Replacements in a minibinder against an Actinokineospora anti-sigma factor antagonist

The binder covered an exposed strand edge of its target, an anti-sigma factor antagonist from Actinokineospora, along with the adjoining sheet face and part of a helix. The first strand of the 65-residue minibinder paired with that edge through backbone hydrogen bonds, while its helix lay across the sheet.

Target sequence: MSAEPARLVVSHLAAVDGGHTVVLDGELDYQTAPDFVAVLDEIPVDDGARVDLDLAAVPFCDSAGIAALVRAYQLVNKGQGKLRVVAMDPRVRRTLELTGLAQLFTQP

Starting binder: MSKEVLEVLIYSSRGRLRIYRAPDGSLELAFYPKDRDDPRYYLPIREPSVDLLELVREIARKLRA

All structures and changes in binding were predictions, with nothing measured.

The first design carried I10V and R64Y. Binder I10 had only grazed the target, whereas R64 had rested on target A6, V9 and G26 and formed a salt bridge with D25. Computed binding went down sharply from the start. No reliable complex emerged, possibly because tyrosine could not replace the charge pairing.

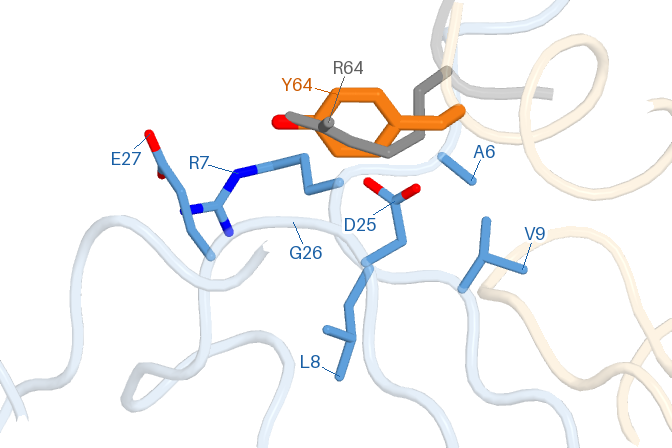
R64Y near target V9, D25 and G26, with the old side chain gray, the new one orange and target residues blue. Dashes in these pictures mark polar contacts in a single prediction; the description keeps to bonds found in a majority of the models.

L9S and R14N, also made on the starting binder, replaced a leucine whose backbone bonded to target H12 and an arginine lying against target P5 and A6. The pair was predicted to diminish binding. Serine kept the backbone bond, but asparagine only skimmed target A3 and E4, so lost loop packing may have contributed.

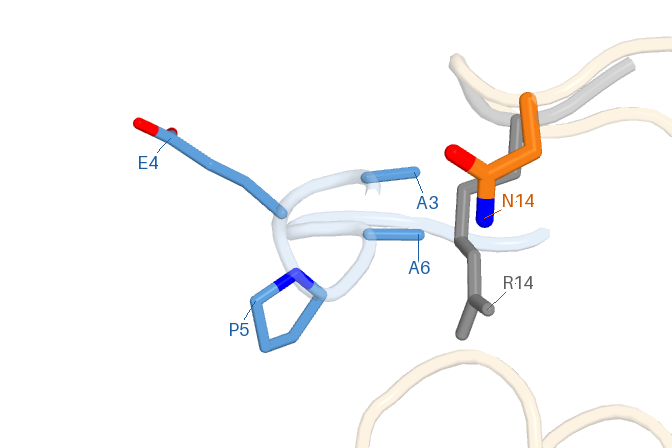
R14N beside target A3, E4, P5 and A6.

Next came V5Y and E7K. Binder V5 had touched target L13, and E7 had paired with the backbone of target A14. Computed binding went up, making this the best design so far. Tyrosine spread over target L13, A14 and A15, while lysine kept the backbone bond and added packing against A14. Elsewhere, binder R18 gained a salt bridge to target E42. Broader coverage of the strand probably helped, though neither replacement was tested alone.

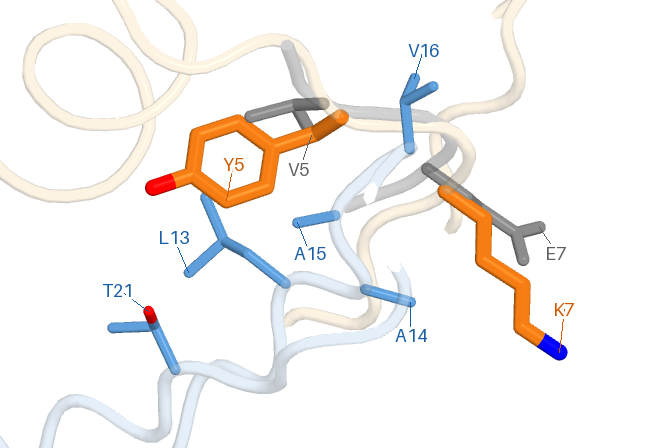
V5Y and E7K with target L13, A14, A15 and T21.

On that background, Y5L and Y11W replaced the new tyrosine and another that bonded to the backbone of target V10 and touched target D35, A38 and V39. Computed binding went down steeply. Tryptophan kept those contacts and added a hydrogen bond to D35, but leucine lost target A14. Reduced coverage or the bulkier ring may have been responsible.

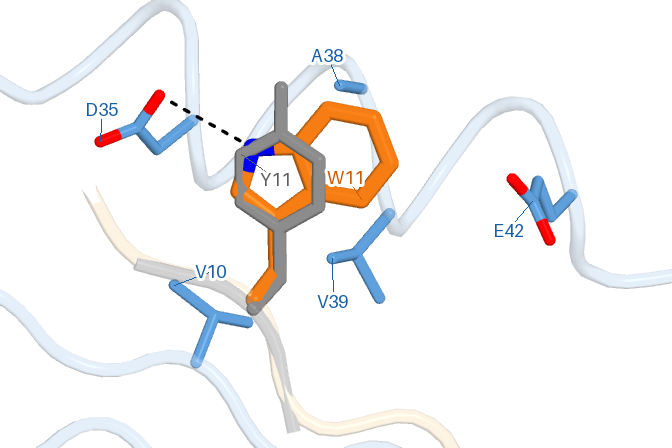
Y11W among target V10, D35, A38 and V39.

E4R and R64E reversed two binder charges, where E4 had packed and backbone-bonded with target V16 and R64 had paired with target D25. This was predicted to diminish binding greatly. The binder could not be placed with confidence, plausibly because glutamate repelled D25.

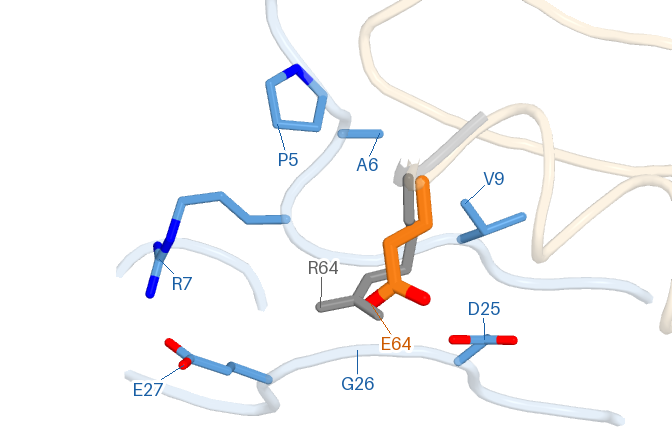
R64E near target V9, D25 and E27.

K3L and R14E altered two binder loops, where K3 had brushed target A15 and R14 had covered target P5 and A6. Computed binding went far down. Leucine settled against A15, but glutamate gave up the P5 and A6 packing and lay near target E4, perhaps an unfavorable meeting of like charges.

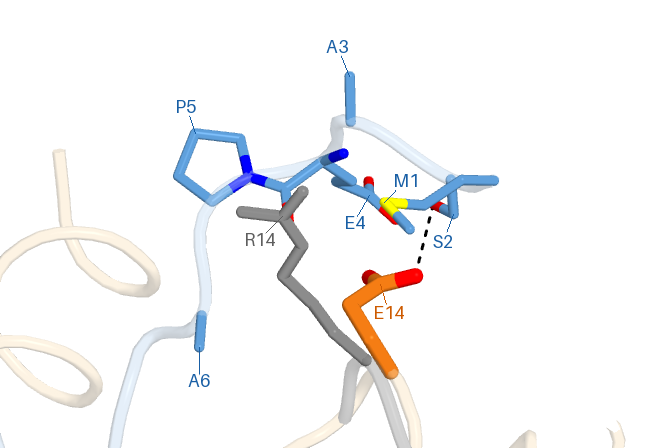
R14E beside target S2, E4, P5 and A6.

L6V and A65Q followed. Binder L6 had bonded to the backbone of target A14 and touched V16, while terminal A65 had hardly reached target P5. The replacements were predicted to boost binding and joined V5Y and E7K in the best design so far. Valine contacted both A14 and V16, and glutamine remained peripheral. Valine's preference for strands offered a possible reason, although the two effects were not separated.

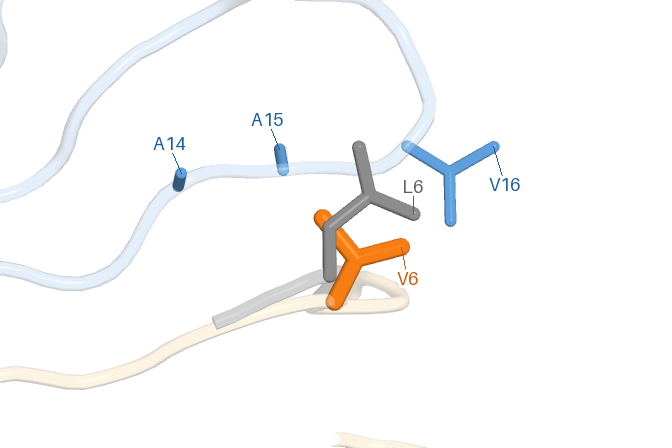
L6V against target A14, A15 and V16.

V50E and L53Y replaced a binder valine with no consistent target contact and a helix leucine resting on target L13. Computed binding went down. Tyrosine reached target T21 and V23 and hydrogen-bonded to D54, which may not have made up for leaving the hydrophobic L13.

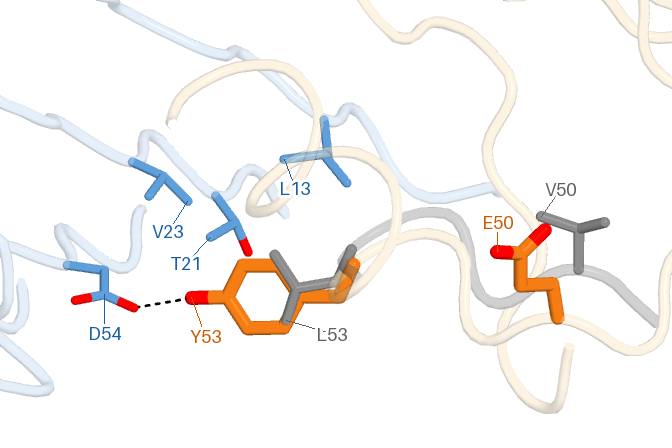
L53Y and V50E with target L13, T21, V23 and D54.

Before K3P and L9R, binder K3 lay against target A15 and L9 paired with the backbone of target H12. The design was predicted to diminish binding substantially. Proline scarcely touched A15. Arginine formed a salt bridge with target E42 while binder R18 lost its own, suggesting an exchange of partners with little to gain.

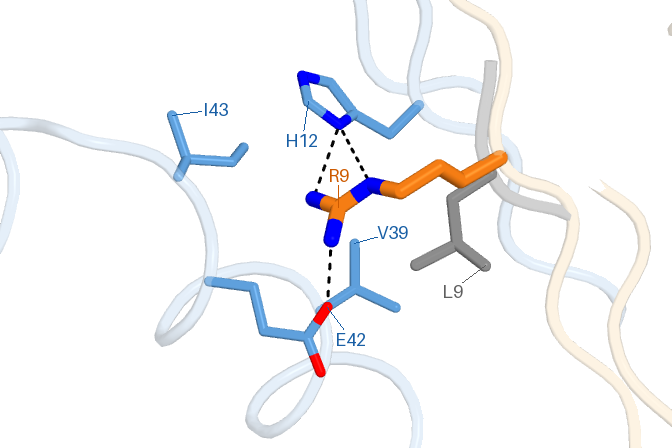
L9R near target H12, V39 and E42.

L9R was then combined with V6E, replacing the valine that touched target A14 and V16. Computed binding went down. Both backbone bonds survived, but glutamate lost V16, and neither binder R9 nor R18 bridged to target E42. A charged side chain probably suited the nonpolar patch at V16 poorly.

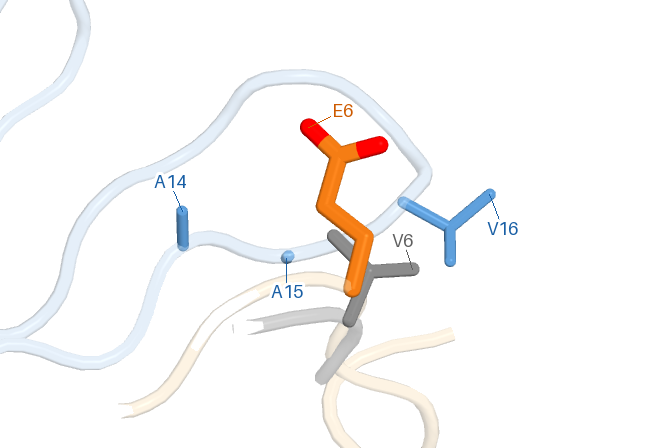
V6E alongside target A14, A15 and V16.

Another design joined L9R to E4R, at binder positions bonded to the backbones of target H12 and V16, respectively. It was predicted to diminish binding. Binder R4 kept the V16 contacts, and R9 engaged target H12 and E42. As in the other L9R designs, binder Y11 lost target A38 and binder R18 lost its bridge, which may have outweighed the additions.

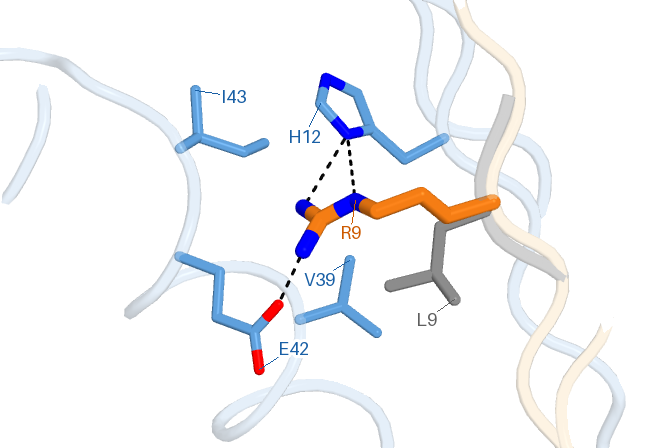
L9R with target H12, V39, E42 and I43.

E4Q and I10T replaced the glutamate on target V16 and an isoleucine that lightly touched target V9, V10 and S11. Computed binding went down markedly. Glutamine preserved the V16 contacts and threonine hydrogen-bonded to S11, but the binder's Y11 contact with target A38 and R18 bridge to target E42 disappeared. Isoleucine may have supported the binder's own fold.

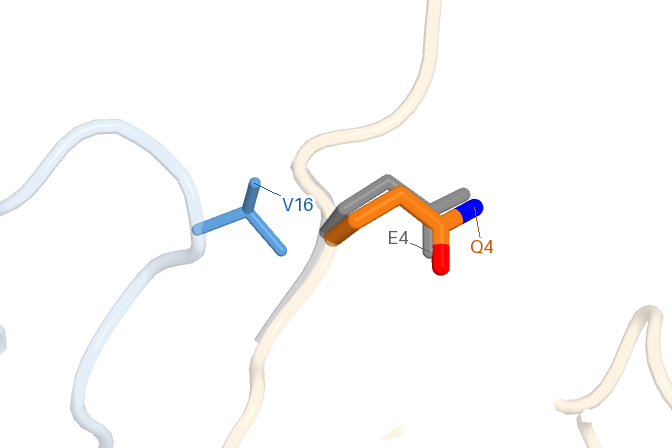
E4Q next to target V16.

L9K and Q65N changed the leucine paired with target H12 and the glutamine grazing target P5. Together they were predicted to diminish binding severely. Both positions kept their contacts, yet the same A38 and E42 interactions on the target were lost. Like arginine, lysine at binder position 9 may have disturbed its neighbors.

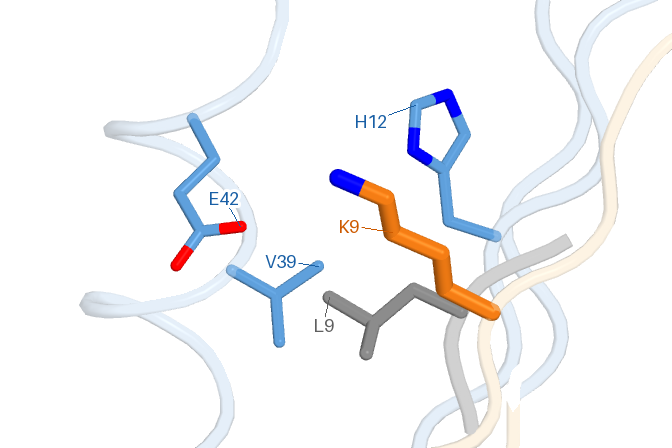
L9K near target H12, V39 and E42.

With V6F and R64N, the valine on target A14 and V16 and the arginine bridging to target D25 were replaced. Computed binding went down by a wide margin. Phenylalanine added target A15, and asparagine hydrogen-bonded to D25. Those neutral bonds were probably a poor substitute for the salt bridge.

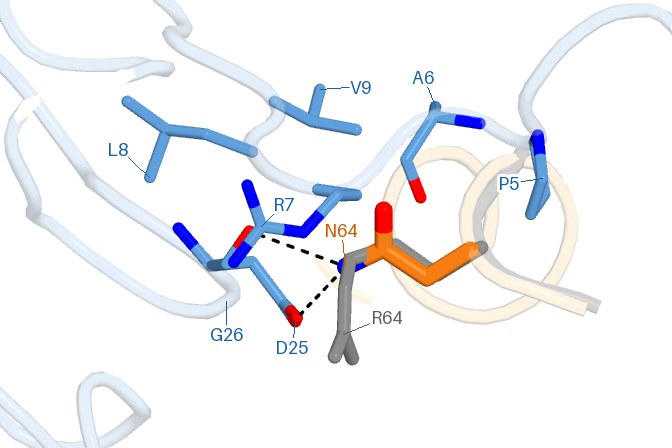
R64N beside target V9, D25 and G26.

A60I and R64D altered two binder helix residues that had both contacted target V9 and D25. The combination was predicted to diminish binding greatly, and no dependable arrangement was found. Crowding by isoleucine and repulsion between aspartate and D25 were both plausible causes.

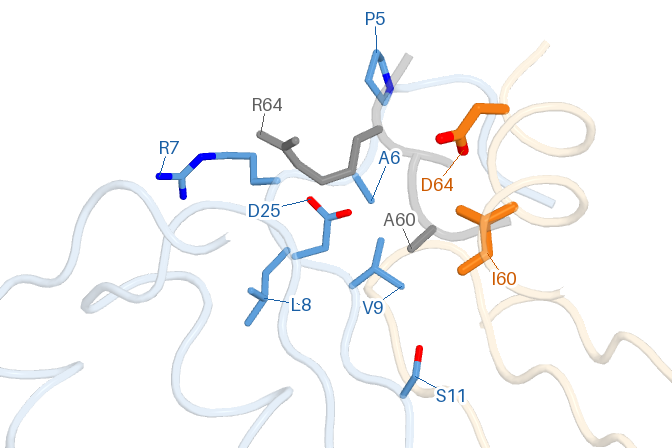
R64D and A60I laid onto the earlier design's pose, near target V9, S11 and D25.

E4I and A60H replaced the glutamate on target V16 and the alanine against target V9 and D25. Computed binding went down sharply. Isoleucine retained V16, while histidine added target V23 and a hydrogen bond to target S11. These local contacts did not explain the drop, though binder R18 lost its bridge and the larger residue may have strained the helix's fit.

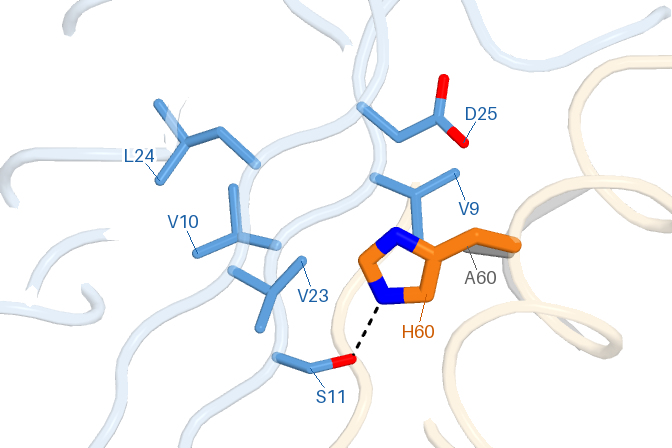
A60H among target V9, S11, V23 and D25.

R14I and P33G involved the arginine on target P5 and A6 and a binder loop proline without a regular target partner. They were predicted to diminish binding strongly. Isoleucine kept the packing, so the contacts offered no explanation. Loss of positive charge or added flexibility from glycine might have mattered.

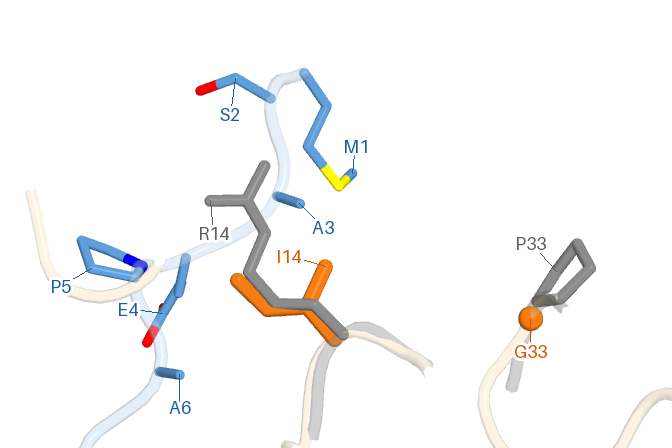
R14I and P33G, with target E4, P5 and A6.

E4F and S13E replaced the glutamate on target V16 and a serine in faint contact with target S2, A6 and D35. Computed binding went far down. Phenylalanine held the V16 contacts and the new glutamate leaned on A6, leaving the cause unclear, although added negative charge near target D35 may have been unfavorable.

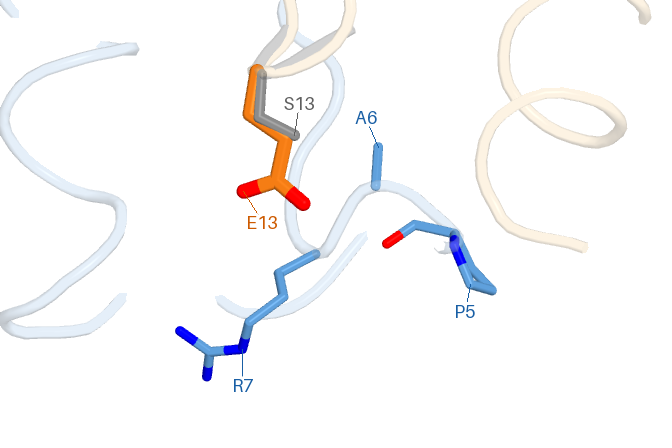
S13E beside target P5, A6 and R7.

The best design overall carried V5Y, L6V, E7K and A65Q. It was predicted to bind better than the start, with a confidently modelled interface.

Final binder: MSKEYVKVLIYSSRGRLRIYRAPDGSLELAFYPKDRDDPRYYLPIREPSVDLLELVREIARKLRQ

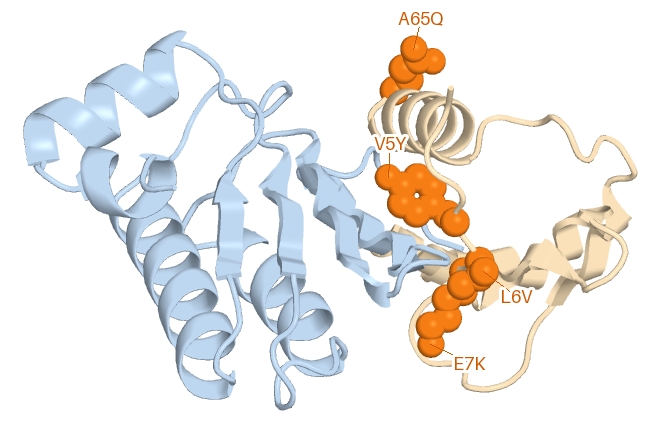
The final complex, with the target pale blue, the binder pale orange and side chains differing from the start as orange spheres.

The predictions favored a binder whose backbone, at positions 4, 6, 7, 9 and 11, paired along target V10 to V16. Its preferred side chains were Y5 over target L13 to A15, compact V6 against target A14 and V16, K7 on target A14, and Y11 against the target helix. Binder L53, V56 and L63 supplied hydrophobic packing on target L13 and V9, with a small alanine at position 60. Binder R18, R57 and R64 met the acidic target residues E42, D54 and D25, respectively, and binder R14 covered target P5 and A6.

The predictions disfavored designs that replaced binder E4, R14 or R64, put a positive charge at position 9, or enlarged position 60, although every replacement was judged as part of a pair. Extra contacts often failed to raise computed binding when existing packing or salt bridges were lost.